Shaping an antibody against a putative DNA repair protein

The target was a putative DNA repair protein from Pseudobdellovibrio exovorus, possibly a single domain of it. Its site combined a helix carrying hydrophobic and basic side chains with a nearby polar loop and strands.

Target sequence: MSISPCASFYFLLLRHLFQKSNESFWVIYLDSALEFIAIQRMATGQPNFCLVKPQKIFKSALLLDAQALVLAHNHPSLNVQPTPADIRMTQQLIKKGHLLQLPILDHIIFTDKNYFSFKENNLI

Starting antibody Fv: VH: QVQLKESGPGLVAPSQSLSITCTVSGFSLTDYDVNWVRQPPEKGLEWLGMILSNGNTDYNSALKSRLSITKDNSKSQVFLKMNSLQTDDTARYYCAMENDSFELAYWGQGTLVTVSA VL: NIMMTQSPSSLAVSAGEKVTMSCKSSQSLYLALQGKNVLAWYQQKPGQSPKLLIYWASTRYSGVPDRFTGSGSGTDFTLTINSVQTEDLAVYYCHQSLFPPTFGGGTKLEIK

The predicted pose of the binder on its target:
Amino acid sequence: MSISPCASFYFLLLRHLFQKSNESFWVIYLDSALEFIAIQRMATGQPNFCLVKPQKIFKSALLLDAQALVLAHNHPSLNVQPTPADIRMTQQLIKKGHLLQLPILDHIIFTDKNYFSFKENNLI
Amino acid sequence: QVQLKESGPGLVAPSQSLSITCTVSGFSLTDYDVNWVRQPPEKGLEWLGMILSNGNTDYNSALKSRLSITKDNSKSQVFLKMNSLQTDDTARYYCAMENDSFELAYWGQGTLVTVSA
Amino acid sequence: NIMMTQSPSSLAVSAGEKVTMSCKSSQSLYLALQGKNVLAWYQQKPGQSPKLLIYWASTRYSGVPDRFTGSGSGTDFTLTINSVQTEDLAVYYCHQSLFPPTFGGGTKLEIK
Repeated sequence: MSISPCASFYFLLLRHLFQKSNESFWVIYLDSALEFIAIQRMATGQPNFCLVKPQKIFKSALLLDAQALVLAHNHPSLNVQPTPADIRMTQQLIKKGHLLQLPILDHIIFTDKNYFSFKENNLI
Repeated sequence: QVQLKESGPGLVAPSQSLSITCTVSGFSLTDYDVNWVRQPPEKGLEWLGMILSNGNTDYNSALKSRLSITKDNSKSQVFLKMNSLQTDDTARYYCAMENDSFELAYWGQGTLVTVSA
Repeated sequence: NIMMTQSPSSLAVSAGEKVTMSCKSSQSLYLALQGKNVLAWYQQKPGQSPKLLIYWASTRYSGVPDRFTGSGSGTDFTLTINSVQTEDLAVYYCHQSLFPPTFGGGTKLEIK
């Protein structure tokens, strides 16, 4: 496979994970060809994603030999617009990823019907 | 009553472009995604791509360079365009609506497109 | 892309017999946290459009007779028709939608 997947590609997987009752934070792990390795849930429960632990995200990346990451989380409200906290968390994770040579290619906020891509909206 | 109906050119010469219109009723294109699937004569089904309720698209990677899917929500129409046709693009072309389980619950009757000199 | 392999490619049985057909995916279709396998079966009768039979590997779609049973998990899935009827003459396709959608090559069922 010679393509660099876009946000709509990842959304096809993510829409299956949408839950109306809670917010969850996910990481998609990719290999050097940008092909899917795994998706893991990093946090769930109340909508407070500032509790997402970067150590858990990057530990899994190293164990899976991932070369790139895509971040995702759902909004039970059905509003896919990022909050200022979402933007700040994403910027912090990108910085830490660069230090570990693990680029974060996108952050996707999703429901079962729609998504917002940070990359498509020039926030990455 | 959900209905989809494809309307296409029938016969197309090689190297030309294909345009098919899927007209839908019984649902809103702002609420449900529409997929395109083709089937060559006496062969299996091949997914071509989809257009999401929000207008975003995804395509079969092998065909992506030749495909464009658009829609007009107010006219309840979805459009498939495919460039640079070859004879092996001869197939019945279907549009289909995804249900809430993301499966193709409703299909049009399909329209046959023959690519011949 | 996820490859979907169906076997056999065709089979012929008498009405009333039990039929089993296989679908294998090149990657797991199981979402453990949701408890679901994202795998569907479609029926296409001669001259007709495909129809959804089974989704989530084992859930019958509305209006589908009880003789149709889906099973399996992960990469290996089975469609069973417990007592085949003459109207079941069709090609059966498995389909995954967890990644960019792909169909299996189909299993053609003929009634002797």

Binder residues are labelled VH or VL and numbered sequentially along each chain; unlabelled residues belong to the target. All structures, and every verdict on binding, came from computation rather than measurement. Each design was compared with the baseline, the best one so far.

The first design was VH D33V + VL S97D + VL P100E. VH Asp33 had formed a salt bridge with Arg15, the VL Ser97 backbone had hydrogen-bonded to His16, and VL Pro100 had rested on Phe9. Predicted affinity improved, and this became the baseline. VH Val33 packed against Lys113, VL Asp97 kept the backbone bond, and VL Glu100 grazed Leu12. VH Ser53 also gained hydrogen bonds to the Lys113 backbone, so a better fit against that loop may have outweighed the lost salt bridge.

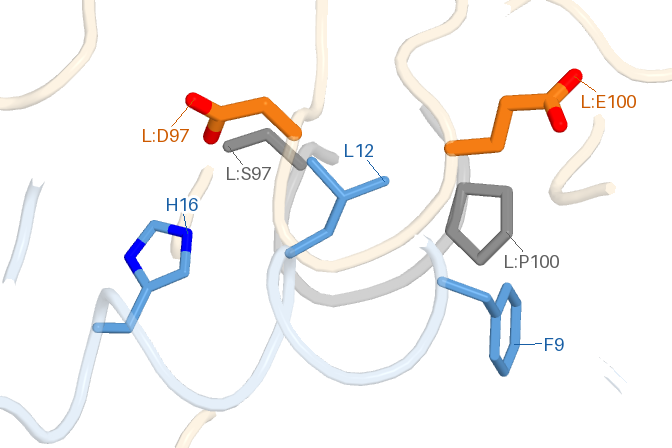
VL S97D + VL P100E near Phe9, Leu12 and His16, with old side chains gray, new ones orange and target residues blue. These views use one predicted model apiece and draw its polar contacts as dashes; the text counts only contacts that most of the models share.

Next came VH L52Q + VL F99M. VH Leu52 had lain against Phe11, Asn114 and Tyr115, while VL Phe99 had brushed Leu12. This binder was predicted to stick far worse than the baseline. The glutamine kept the same neighbours and the methionine reached Phe9, but a bond to Lys113 and other packing on Phe11 and His16 disappeared. An amide may be costly to bury against this aromatic patch.

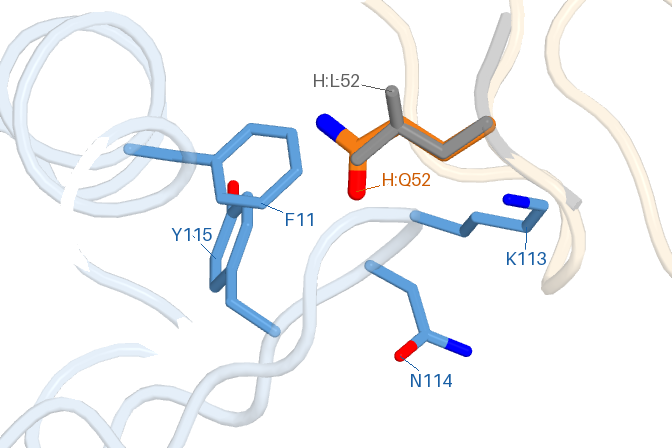
VH L52Q beside Phe11, Lys113, Asn114 and Tyr115.

VH N56V + VH D58T replaced side chains that had hydrogen-bonded to the Tyr115 backbone and Ser8, respectively. Given these edits, the binder was expected to bind worse. Valine still touched Tyr115 and threonine skimmed Ser8, but both bonds were gone. Valine has no polar group to offer a backbone, which plausibly contributed.

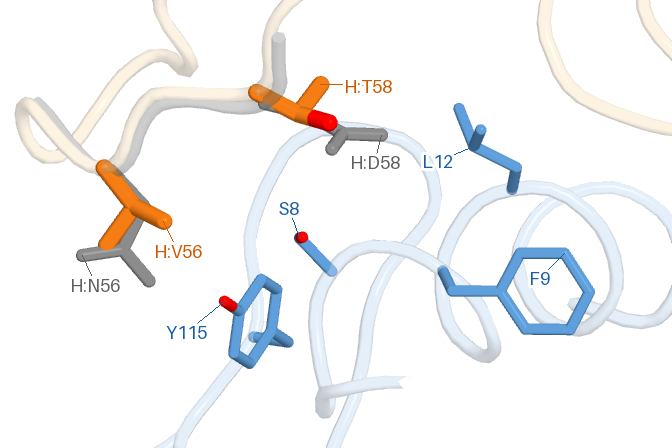
VH N56V + VH D58T near Ser8, Leu12 and Tyr115.

In VH S53T + VH F102K, the old serine had bonded to Lys113 and Asn114, and the phenylalanine had covered Arg15, His16 and Asp112. The variant won on predicted affinity and became the baseline. VH Thr53 kept the hydrogen bonds and added packing against Lys113, while VH Lys102 lay along Arg15 and His16. Threonine's extra methyl may have tightened the fit, though neither edit was tested alone.

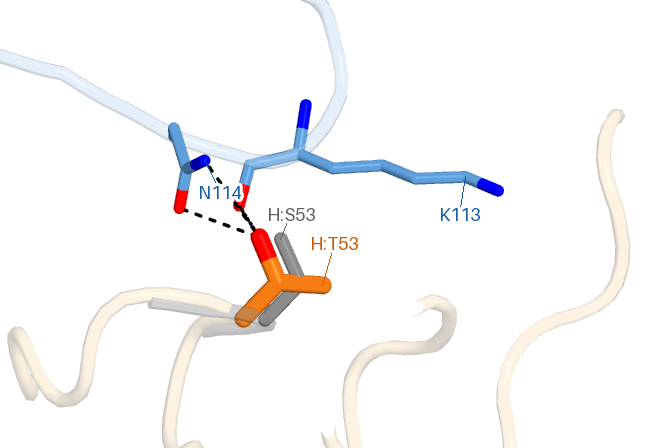
VH S53T beside Lys113 and Asn114.

VH V33Y + VH T53Q + VH N56M changed the valine and threonine on Lys113 and the asparagine bonded to Tyr115. Predicted affinity fell sharply. No reliable bound arrangement emerged, so new contacts could not be read. The larger side chains may have crowded the target's loop.

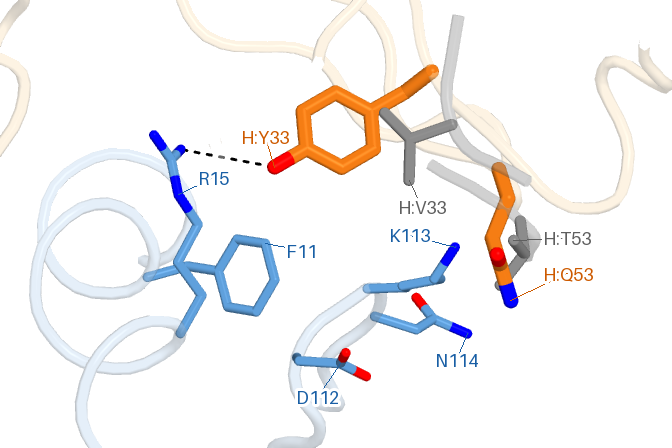
VH V33Y + VH T53Q with Arg15, Lys113 and Asn114.

VH Y32Q + VH L52T altered a tyrosine at the fringe of Lys113 and the leucine on the aromatic patch. The binder was modelled as sticking about as well as the baseline, which stayed in place. VH Gln32 hydrogen-bonded to Lys113, while VH Thr52 held Phe11 and Asn114 but lost Tyr115. Gain and loss perhaps cancelled.

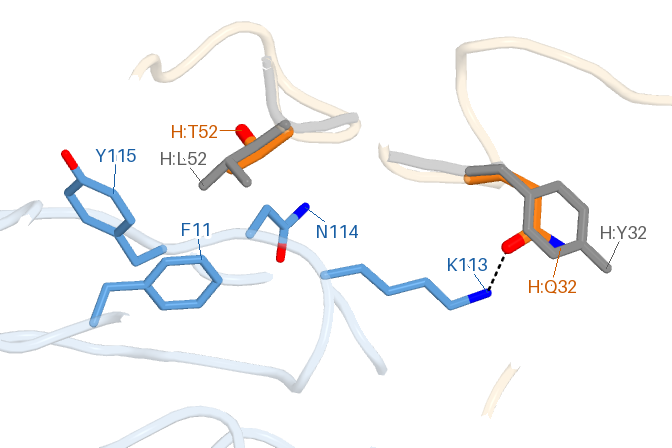
VH Y32Q + VH L52T near Phe11, Lys113 and Tyr115.

Then came VH T53Y + VH D58W + VL Q34L. The threonine had gripped Lys113 and Asn114, the aspartate had contacted Ser8 and Leu12, and the glutamine had touched Leu17. With these edits, the binder was expected to bind far worse, and it could not be placed with confidence. As with glutamine, a large residue at VH 53 may not have fitted, although the tryptophan was also suspect.

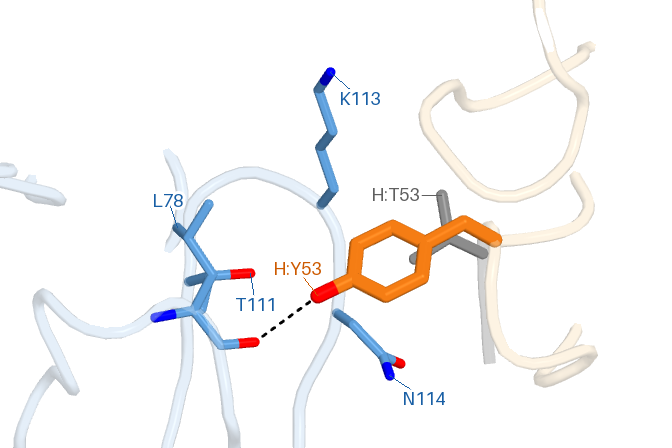
VH T53Y with Leu78, Thr111, Lys113 and Asn114.

VH Y32N + VH K102Y exchanged the tyrosine grazing Lys113 and the lysine along Arg15 and His16. The variant lost on predicted affinity. VH Asn32 stayed peripheral, and VH Tyr102 bonded to the Arg15 backbone and reached Asp112. However, the salt bridge from VH Asp100 to Lys113 vanished, suggesting that the ring disturbed its own loop.

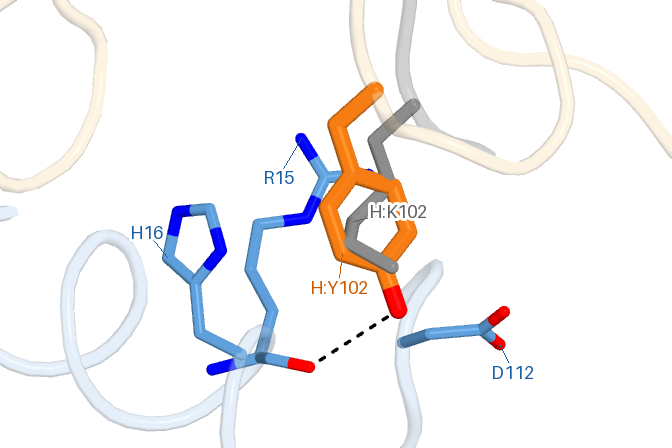
VH K102Y beside Arg15, His16 and Asp112.

VH N54G + VH D58A replaced an asparagine bonded to Asn114 and Tyr115 and the aspartate on Ser8 and Leu12. Computed affinity improved, making this the baseline. VH Gly54 hardly met Asn114, and VH Ala58 retained only Leu12. The thinner contacts did not explain the gain; glycine may have eased the turn, or alanine avoided the cost of stripping water from a charge.

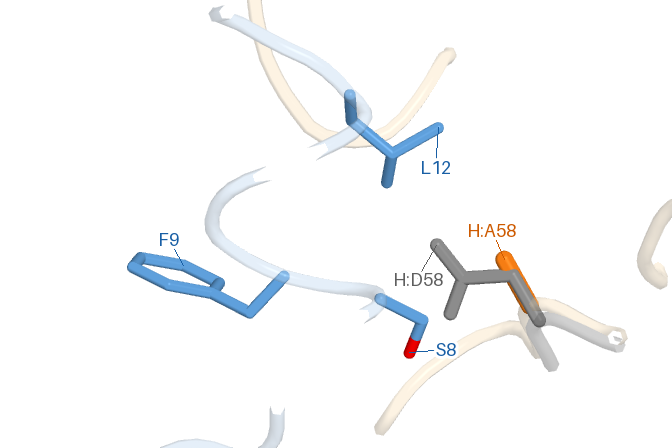
VH D58A near Ser8, Phe9 and Leu12.

VH V33I + VL V38Y enlarged two valines, the first against Lys113 and the second just brushing His16. This binder was predicted to stick about as well as the baseline and was not kept. Isoleucine held Lys113 and tyrosine packed against His16, but losses elsewhere, including the Lys113 salt bridge, may have offset that.

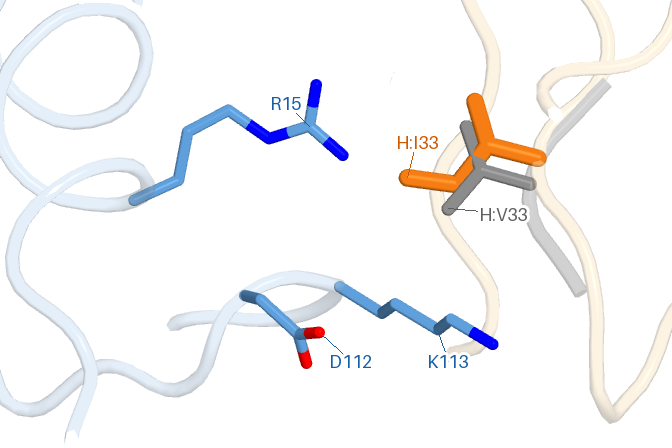
VH V33I near Arg15, Asp112 and Lys113.

In VH Y32V + VL L31I + VL L33F, the tyrosine had skimmed Lys113, VL Leu31 had touched His16 and Leu17, and VL Leu33 had touched Leu17 and Trp26. The binder was expected to bind much as before, so the baseline stood. Valine made no lasting contact, isoleucine lost Leu17, and phenylalanine added Arg41. Packing seemed merely to have shifted.

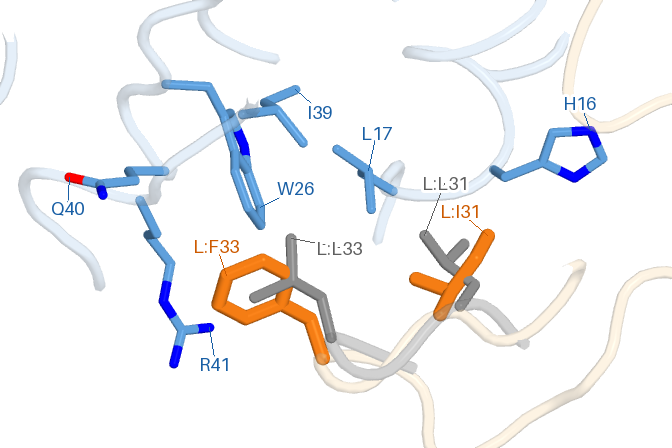
VL L31I + VL L33F near His16, Leu17, Trp26 and Arg41.

VH L52I + VH D100R changed the leucine on the aromatic patch and the aspartate paired with Lys113. The variant lost on modelled affinity. Isoleucine kept leucine's partners, whereas arginine gave up the salt bridge and scarcely reached Asp112. Placing a positive charge near Lys113 was a likely cost.

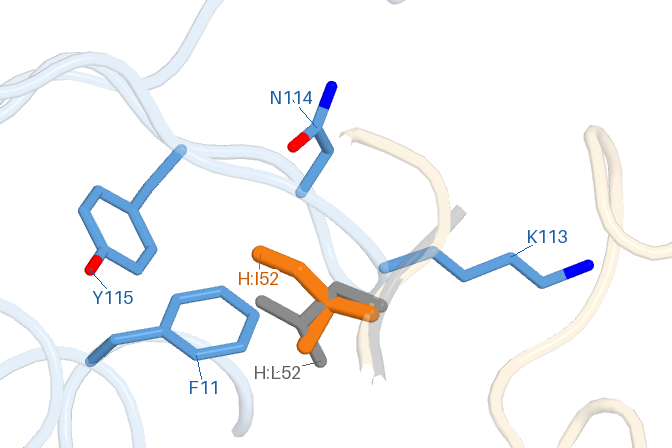
VH L52I beside Phe11, Asn114 and Tyr115.

VH Y32G + VH D100N replaced the tyrosine bordering Lys113 and that same aspartate. Predicted affinity was essentially unchanged, and the baseline remained. Glycine made no steady contact, and asparagine only brushed Asp112 and Lys113. The salt bridge thus looked dispensable, with a neutral residue easier to accommodate than a reversed charge.

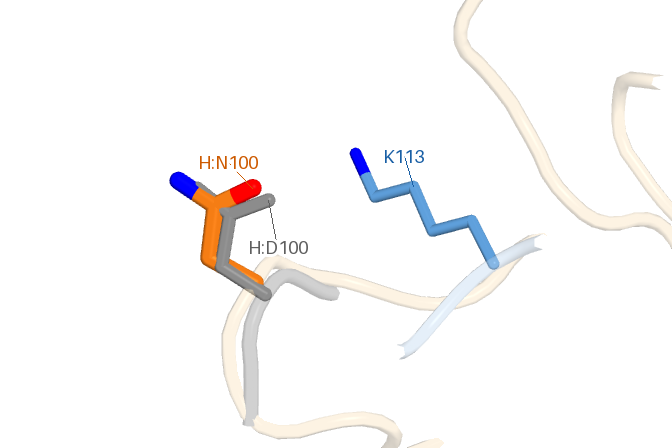
VH D100N beside Lys113.

In VL L31Y + VL P101L, the leucine had rested on His16 and Leu17, and the proline had grazed Leu12. This binder was predicted to stick worse. VL Tyr31 added packing and a hydrogen bond at Leu13, while VL Leu101 stayed marginal. Yet VH Ala58 lost Leu12 and VL Gln34 lost Leu17, so either edit may have shifted the fit along the helix.

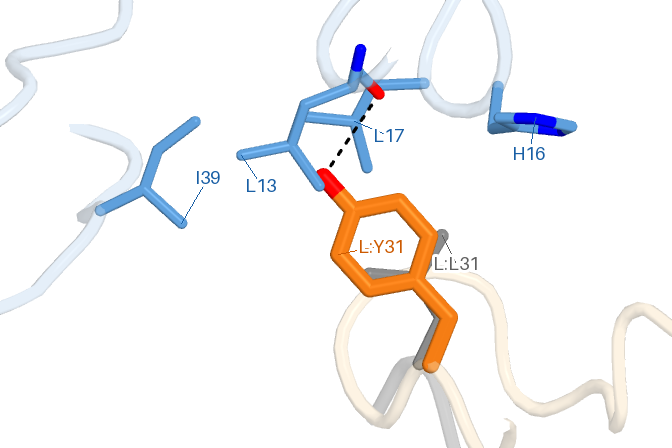
VL L31Y near Leu13, His16 and Leu17.

VH D31G + VH E98L + VH D100G replaced three acids: the first had bonded to Lys113 through its backbone, and the others had paired with Arg15 and Lys113. Given these edits, the binder was expected to bind worse. The backbone bond survived, but both salt bridges went, although VL Asp97 picked up Arg15. Since the Lys113 bridge had seemed dispensable, losing VH Glu98 was a plausible cause, as was added glycine flexibility.

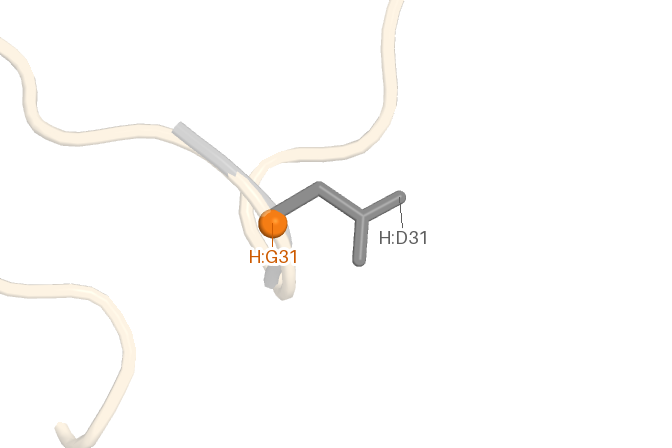
VH D31G, with no target residue close enough to draw.

VH K102Q + VH E103L + VL D97N changed the lysine on Arg15 and His16, a glutamate without stable contact, and the aspartate whose backbone bonded to His16. The variant roughly tied on predicted affinity and was not adopted. Glutamine kept Arg15, leucine stayed out of contact, and asparagine preserved the backbone bond. These contacts apparently did not require charge.

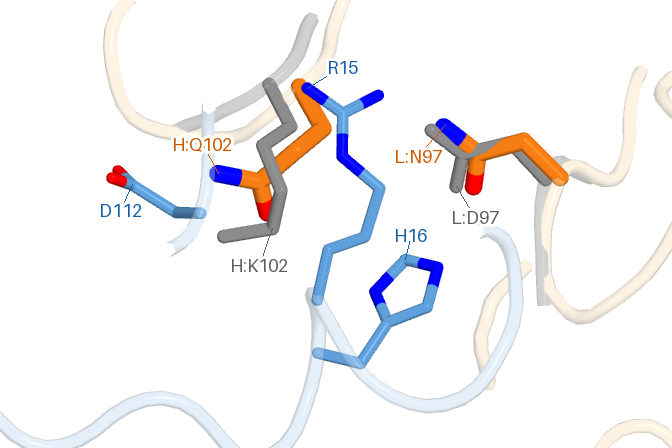
VH K102Q + VL D97N near Arg15, His16 and Asp112.

The best design overall carried VH D33V + S53T + N54G + D58A + F102K and VL S97D + P100E. It was predicted to bind far better than the start, with a confidently modelled interface.

Final sequence: VH: QVQLKESGPGLVAPSQSLSITCTVSGFSLTDYVVNWVRQPPEKGLEWLGMILTGGNTAYNSALKSRLSITKDNSKSQVFLKMNSLQTDDTARYYCAMENDSKELAYWGQGTLVTVSA VL: NIMMTQSPSSLAVSAGEKVTMSCKSSQSLYLALQGKNVLAWYQQKPGQSPKLLIYWASTRYSGVPDRFTGSGSGTDFTLTINSVQTEDLAVYYCHQDLFEPTFGGGTKLEIK

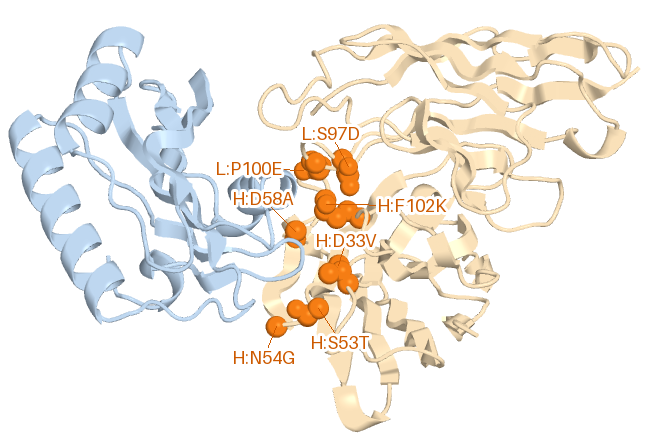
The final complex, with the target pale blue, the binder pale orange and changed side chains as orange spheres.

Because edits came in groups, preferences at single positions remained inferences. Around Lys113 to Tyr115, the predictions favored a compact hydrophobic residue at VH 33, a small hydroxyl-bearing one at VH 53, glycine at VH 54 and a hydrogen-bonding asparagine at VH 56, with VH Leu52 against Phe11 and Tyr115. Along the helix, they favored VH Ala58 on Leu12, an acid at VH 98 for Arg15, a flexible polar residue at VH 102, and VL Leu31 and a hydrophobic VL 33 around Leu17. They disfavored designs with bulky residues at VH 33 or 53, glutamine at VH 52, arginine at VH 100, or tyrosine at VH 102 or VL 31.